# Mutating a nanobody against a DUF2288 protein

The target is a DUF2288 domain-containing protein from Gammaproteobacteria: MSDANNELRMMLNTETGKISWQELQKHFARGVVILVEDKLDLVNVAVEFIKDNKQQVEEWLSHGVVAMVSNEQAKIWVSENPVLWSVVAAPWVLVQKQKH

The starting binder is a nanobody: QVQLVESGGGLVQAGGSLRLSCAASGLTFSFDRMGWFRQAPGKEREFVAAIMSDGWALYADSVKGRFTISRDNSKNTQYLQMNSLKPEDTAVYYCAAIGPRPRGSLYGYEYWGQGTQVTVSS

The two are predicted to dock like this:
């Protein structure tokens, strides 16, 4: 129902915050960090993860707009120590690069 | 069948050292990531250390500077050198690994050993 989705999205929006790579690194080590490309709405992606919308998630994964953080990306972040947008959709930590 | 078998646990006095080993068998592939987790009685399992296929290592804050993870890809074996042990390091230590996964899939630590007890007495 659209009202239930809107309530979930509003809750996740309030729970969306910033995380430094230094703090994120432990979650990366646990293998649970997912990168969301900047053209997607981070909160909307989190909604579909929480709803367990396997079809939508699989489509995003196949197109590469949602992906597990690679070792190569993590090494770049070790050097850059960025601050990222983050929201939890247990067991996953979804992150997105800040726009400018 | 992929199996992970831990060894090297035991009883040690505080300030002492132990070296854990984890040997993998039944593989037709290389692990992307190998690691160690631990679980003390009454507590949740917690991350200890991980090592990537290229040797890049990451550690929990509580063990940095005291523990060193390494791997020998030719033997499909990883090691955890534990120095300056403290009573709070007492736990069952589990070897774990992440296998190679097709692009576009979600995965975590999929392979687990049965655990080895480490007890640090004061």
């Amino acid at each position: 129902m659209s009202d239930a989705n809107n309530e979930l999205r509003m809750m996740l929006n309030t729970e969306t915050g910033k995380i430094s790579w230094q703090e994120l690194q432990k979650h990366f080590a646990r293998g649970v960090v997912i990168l969301v490309e900047d053209k997607l709405d981070l909160v909307n992606v989190a909604v579909e993860f929480i709803k367990d919308n396997k079809q939508q998630v699989e489509e995003w994964l196949s197109h590469g707009v949602v992906a597990m953080v690679s070792n190569e990306q993590a090494k770049i972040w070790v050097s850059e120590n960025p601050v990222l947008w983050s929201v939890v959709a247990a067991p996953w930590v979804l992150v997105q690069k800040q726009k400018h | 069948q992929v199996q992970l078998v831990e060894s090297g646990g035991g009883l040690v006095q505080a300030g002492g050292s132990l070296r854990l080993s984890c040997a993998a068998s039944g593989l037709t592939f290389s692990f992307d990531r190998m690691g160690w987790f631990r679980q003390a009685p009454g507590k949740e399992r917690e991350f200890v250390a991980a090592i990537m296929s290229d040797g890049w290592a990451l550690y929990a804050d509580s063990v940095k500077g005291r523990f060193t993870i390494s791997r020998d890809n030719s033997k499909n074996t990883q090691y955890l050198q534990m120095n300056s042990l403290k009573p709070e390091d007492t736990a069952v230590y589990y070897c774990a690994a992440i296998g190679p996964r097709p692009r576009g899939s979600l995965y975590g630590y999929e392979y687990w050993g049965q655990g080895t007890q480490v007890t640090v007495s004061s």

The site centres on target F28, A29 and R30. Binder CDR2 meets target F28, N71 and K75, while CDR3 reaches a hydrophobic patch including target F49, L61 and W92. Numbering is sequential along each chain, with no antibody scheme, and residues are the binder's unless marked as the target's.

All structures and binding effects here are computed rather than measured. Each design mutates the running best, and its mutations are dropped unless it takes that place.

## L58→I

Problem: What does moving a methyl branch in CDR2 do?

Solution: L58→I scores above the start and becomes the running best. Both side chains touch target Q25, F28 and A29, so the contacts leave the gain unexplained.

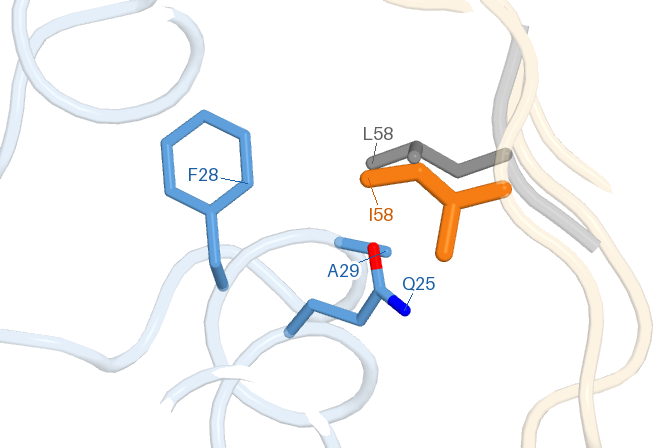
L58→I is shown with the old side chain gray, the new one orange, and target Q25, F28 and A29 blue. Dashes in these pictures mark polar contacts in a single prediction; only those that persist from model to model count as bonds in the text.

## Y107→S

Problem: How does a small polar residue compare with this CDR3 ring?

Solution: Predicted affinity falls with Y107→S. Tyrosine rests against target M68, which serine only grazes, so lost nonpolar contact may be the cost.

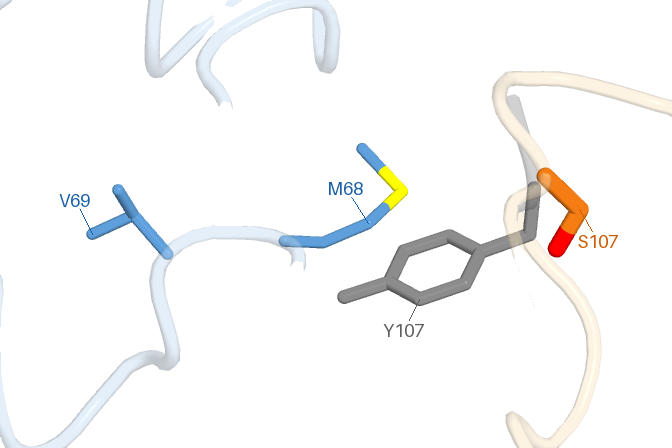
Y107→S appears with target M68 and V69.

## A50→N

Problem: What follows from adding an amide in CDR2?

Solution: A50→N comes out far behind in the prediction. Alanine skims target A29, whereas asparagine presses against it and hydrogen-bonds to its backbone. R33 loses its hydrogen bond to target N71. Crowding or burial of the polar amide may outweigh the new bond.

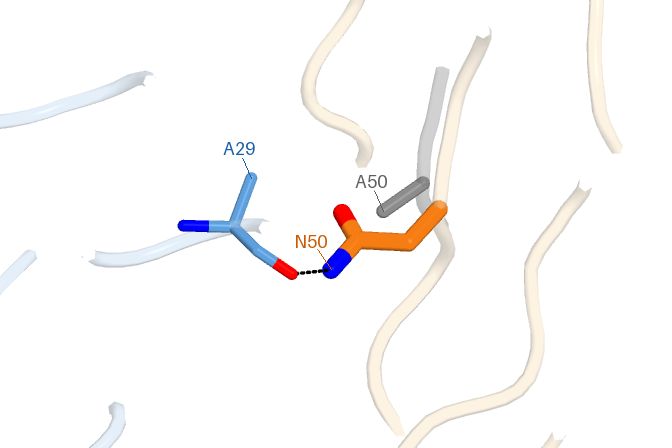
A50→N is drawn beside target A29.

## G108→W

Problem: What if a CDR3 glycine becomes the largest residue?

Solution: G108→W is predicted to be deleterious. Glycine has no lasting contact, while tryptophan reaches target V32 and P91. These added contacts do not explain the decline.

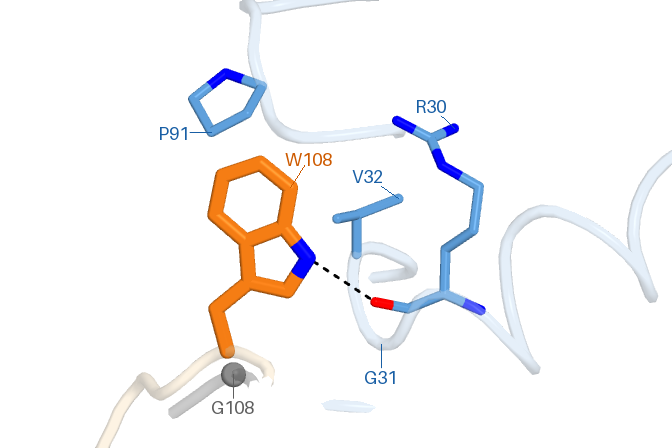
G108→W is shown with target R30, G31, V32 and P91.

## Y109→W

Problem: Are these aromatics interchangeable in CDR3?

Solution: Y109→W reduces predicted binding. Tyrosine hydrogen-bonds to the backbone of target A29 and lies against target R30. Tryptophan instead bonds to that arginine's backbone, perhaps a poorer exchange in this pose.

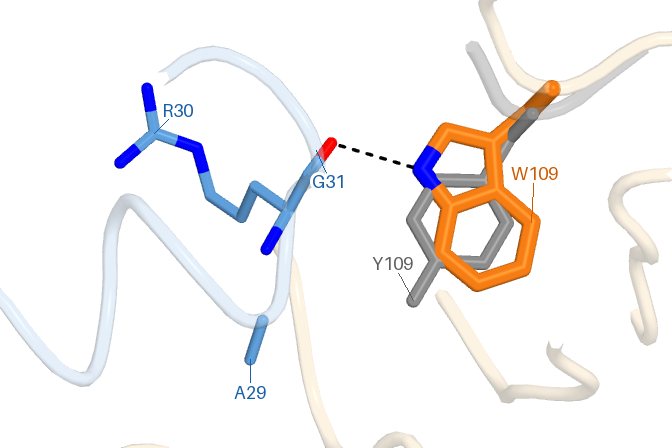
Target A29, R30 and G31 accompany Y109→W.

## M52→F/G108→W/Y109→P

Problem: How does a CDR2 aromatic combine with a reshaped CDR3?

Solution: M52→F/G108→W/Y109→P raises predicted affinity and becomes the running best. F52 keeps methionine's contact with target N71 and adds target F28. W108 gains target G31 and M68, while P109 gives up tyrosine's contacts. The pose shifts, with framework F37 replacing F47 against target R30. Since G108→W alone scores lower, context appears to matter, but no single mutation can take the credit.

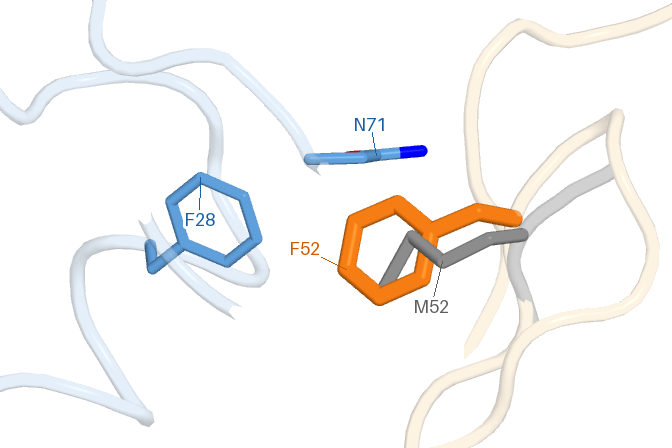
M52→F is shown with target F28 and N71.

## R33→K

Problem: Does it matter which cation sits in CDR1?

Solution: R33→K scores below the running best. Arginine hydrogen-bonds to the backbone of target F28 and touches target A29, whereas lysine meets only target G31. The lost bond plausibly matters in this background.

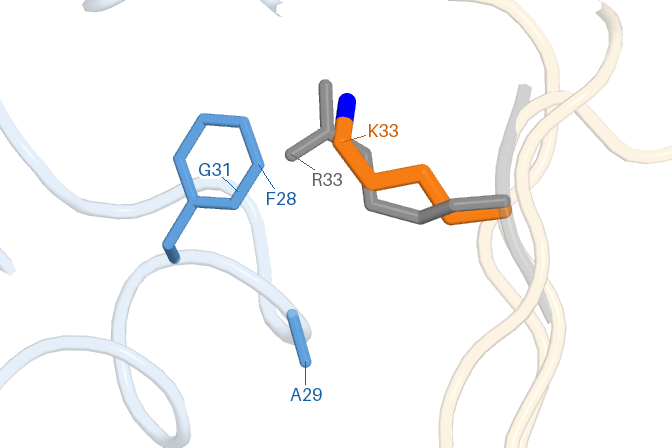
R33→K appears with target F28, A29 and G31.

## F52→W/L106→M/E110→G

Problem: What comes of enlarging the CDR2 ring while making CDR3 more flexible?

Solution: Predicted affinity falls sharply with F52→W/L106→M/E110→G. W52 keeps phenylalanine's partners and adds a hydrogen bond to target N71. M106 trades target L61 and M68 for target V57, and G110 loses the salt bridge to target R30. Either loss could contribute.

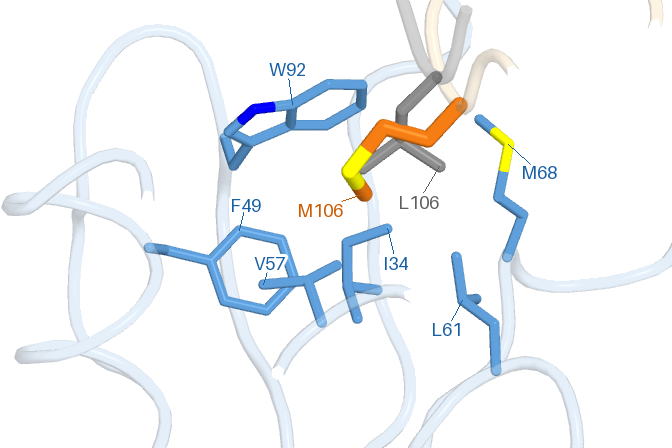
L106→M is drawn among target F49, V57, L61, M68 and W92.

## G104→N

Problem: What does a side chain do at this CDR3 glycine?

Solution: G104→N is predicted to be neutral and is not kept. Neither residue makes a persistent contact with the target.

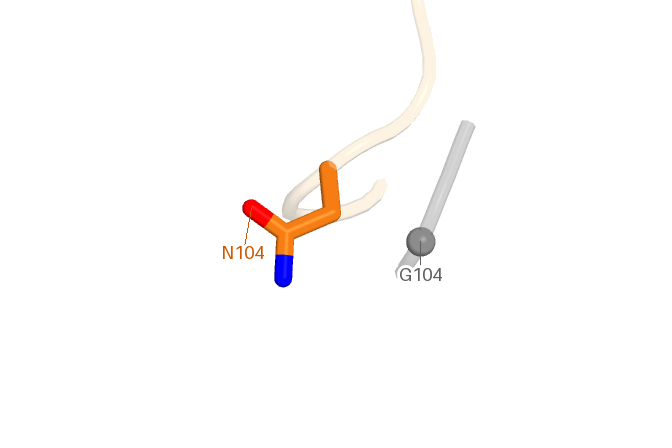
G104→N is shown with no target residue near enough to draw.

## R33→K/F52→M/G104→N/Y107→S

Problem: What happens when three earlier mutations join a return to M52?

Solution: R33→K/F52→M/G104→N/Y107→S comes out ahead in the prediction, and all four carry forward. K33 loses arginine's backbone bond but touches target A29 and G31. M52 retains target F28 and N71, N104 now reaches target S62, and S107, like tyrosine, only brushes target W92. Elsewhere, A50 gains target A29, and L106 exchanges target M68 for target V57.

Alone in earlier backgrounds, two of these mutations score lower and one is neutral, so their effects do not seem simply to add.

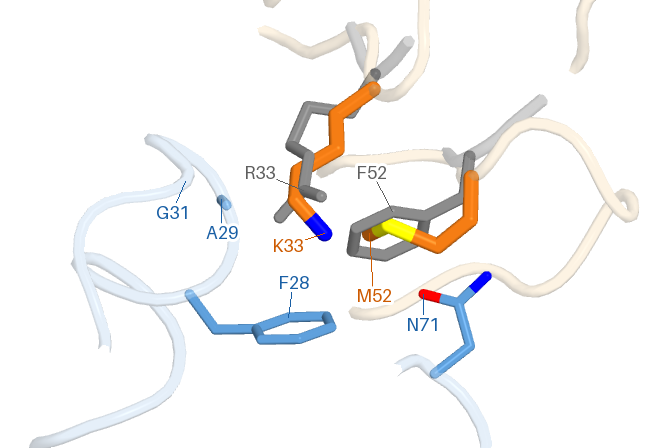
R33→K and F52→M appear with target F28, A29, G31 and N71.

## K33→V/I98→Y/R101→M/L106→W

Problem: How do fewer charges and more aromatics suit the site?

Solution: K33→V/I98→Y/R101→M/L106→W scores far below the running best. Leucine 106 nestles among target F49, V57, L61 and W92, but tryptophan merely grazes the two aromatics, suggesting a poor fit. V33 loses target G31, Y98 adds target A29, and M101 keeps target M68. Their separate effects are unknown.

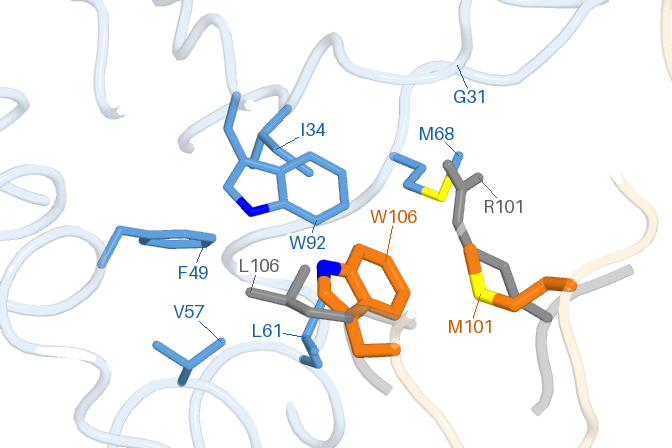
L106→W and R101→M are shown with target F49, V57, L61, M68 and W92.

## A50→V/N104→R/S105→V/L106→F

Problem: What does extra bulk across CDR2 and CDR3 do?

Solution: Predicted binding is reduced by A50→V/N104→R/S105→V/L106→F. F106 keeps leucine's partners and adds target I34, and V50 still meets target A29. However, R104 leaves target S62, V105 loses a faint touch on target L61, and Y59 loses its backbone hydrogen bond to target Q25. These losses may outweigh the added contact.

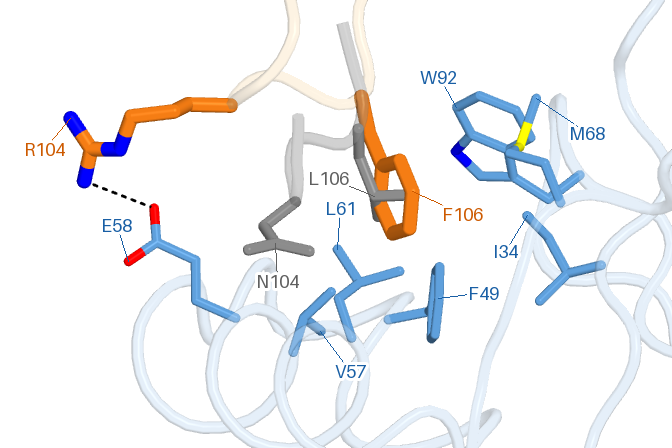
L106→F and N104→R appear with target I34, F49, V57, E58, L61 and W92.

## W108→L

Problem: How does an aliphatic side chain compare at this CDR3 position?

Solution: W108→L leaves predicted binding essentially unchanged, so W108 stays. Leucine retains target V32 and P91 but loses target R30 and W92, including a hydrogen bond to the arginine's backbone. Those extra contacts appear dispensable.

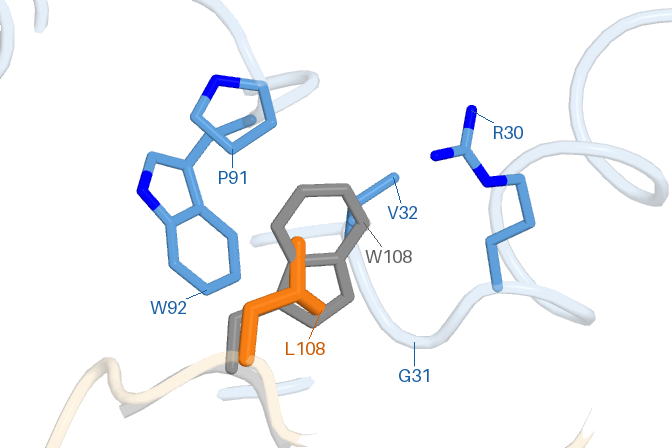
W108→L is drawn with target R30, V32, P91 and W92.

## W108→R

Problem: And what about a positive charge there?

Solution: W108→R scores about level with the running best and is not adopted. Arginine lacks tryptophan's hydrogen bond and brings a like charge near target R30, yet still touches target V32, P91 and W92. Its aliphatic stem may supply enough nonpolar surface.

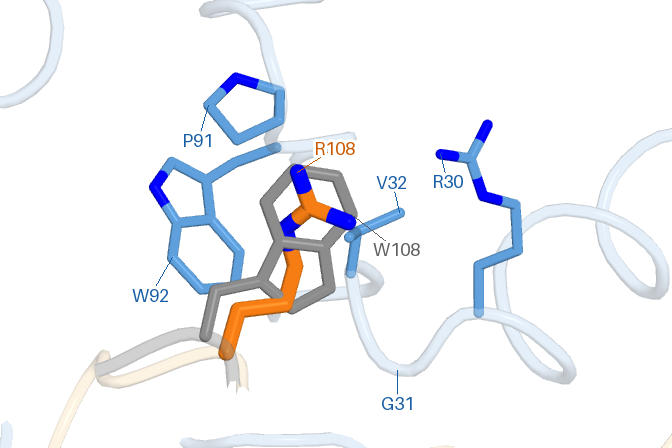
Target R30, V32, P91 and W92 accompany W108→R.

## K33→T

Problem: What does a short, neutral residue do in CDR1?

Solution: K33→T lowers predicted affinity. Lysine contacts target A29 and G31, while threonine hardly reaches the former, and A50 also loses target A29. Length probably helps here, though charge may contribute.

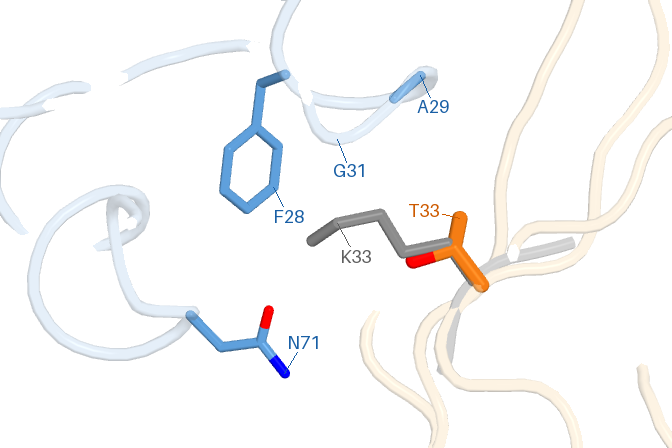
K33→T is shown with target F28, A29, G31 and N71.

## Y59→V/S107→T/E110→K

Problem: How do two branched residues and a CDR3 charge reversal fare?

Solution: Y59→V/S107→T/E110→K comes out behind in the prediction. V59 in CDR2 loses the backbone hydrogen bond to target Q25, T107 loses a glancing contact with target W92, and K110 forfeits the salt bridge to target R30. The charge reversal is a plausible cause, but it is not isolated.

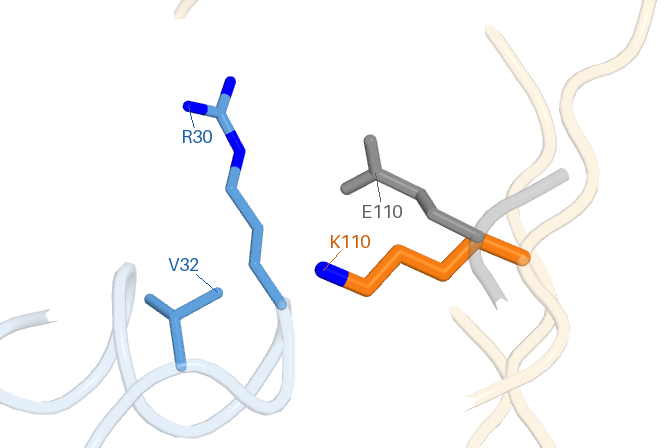
E110→K appears beside target R30 and V32.

## I98→V

Problem: Does one carbon matter at the base of CDR3?

Solution: I98→V is predicted to be neutral, and I98 remains. Both residues lean on target R30, apparently about equally well.

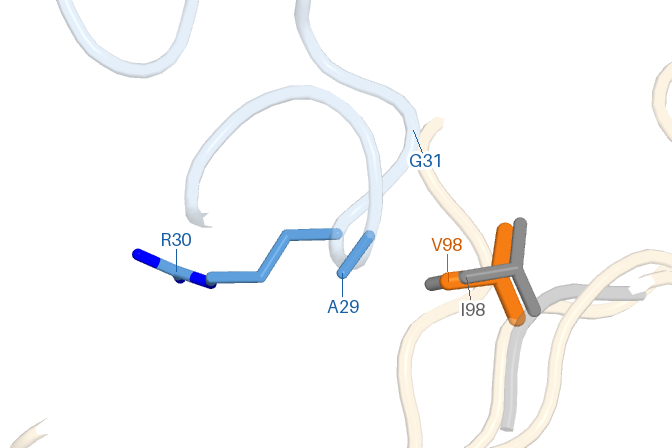
I98→V is drawn with target A29, R30 and G31.

## M52→I/D54→K/L106→P

Problem: What results from branching and charge reversal in CDR2, plus a CDR3 proline?

Solution: M52→I/D54→K/L106→P scores far below the running best. The binder cannot be placed reliably, so its new contacts are unknown. Beforehand, M52 touches target F28 and N71, D54 bonds to target N71 and K75, and L106 occupies the hydrophobic patch. Disturbing both regions together may be too much.

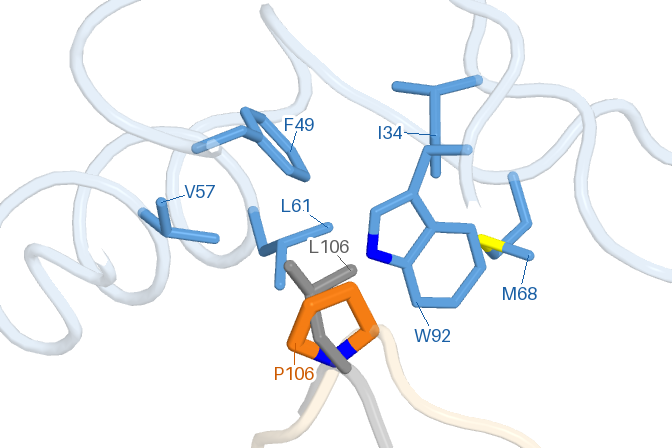
L106→P is shown with target F49, V57, L61 and W92.

## What this target wants

The best design carries R33→K/L58→I/G104→N/Y107→S/G108→W/Y109→P, has a confidently modelled interface and scores far above the start.

Its sequence is: QVQLVESGGGLVQAGGSLRLSCAASGLTFSFDKMGWFRQAPGKEREFVAAIMSDGWAIYADSVKGRFTISRDNSKNTQYLQMNSLKPEDTAVYYCAAIGPRPRNSLSWPEYWGQGTQVTVSS

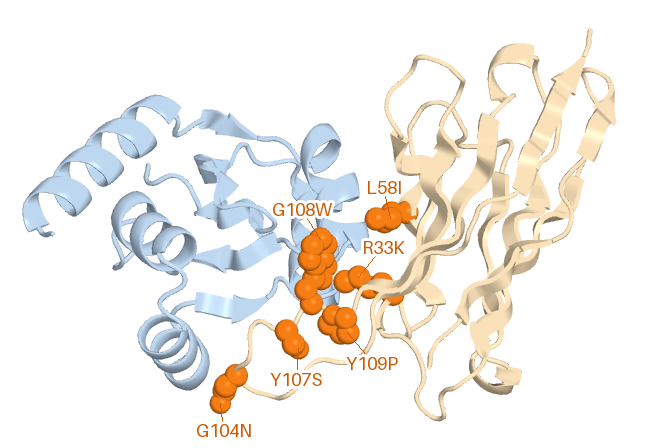
The final complex has the target pale blue, the binder pale orange, and side chains that differ from the start as orange spheres.

The predictions favor two largely nonpolar contact regions. In CDR2, M52 and W56 cover target F28, with I58 against target W21. In CDR3, L106 sits among target F49, V57, L61 and W92. Two acids complement these contacts, D54 pairing with target K75 and E110 with target R30. Every design replacing L106, D54 or E110 scores lower, though always with other mutations present.

Near target A29, the predictions favor a small residue at binder position 50 and a long cation at 33, with lysine or arginine preferred according to context. In the final background, position 108 accepts tryptophan, leucine or arginine against target V32 and P91, and position 98 accepts isoleucine or valine.

They argue against an amide at 50, a short side chain at 33 and, less certainly, replacing L106 or either acid. An extra contact does not guarantee higher predicted affinity, and a mutation that scores lower alone can still belong to a favorable combination.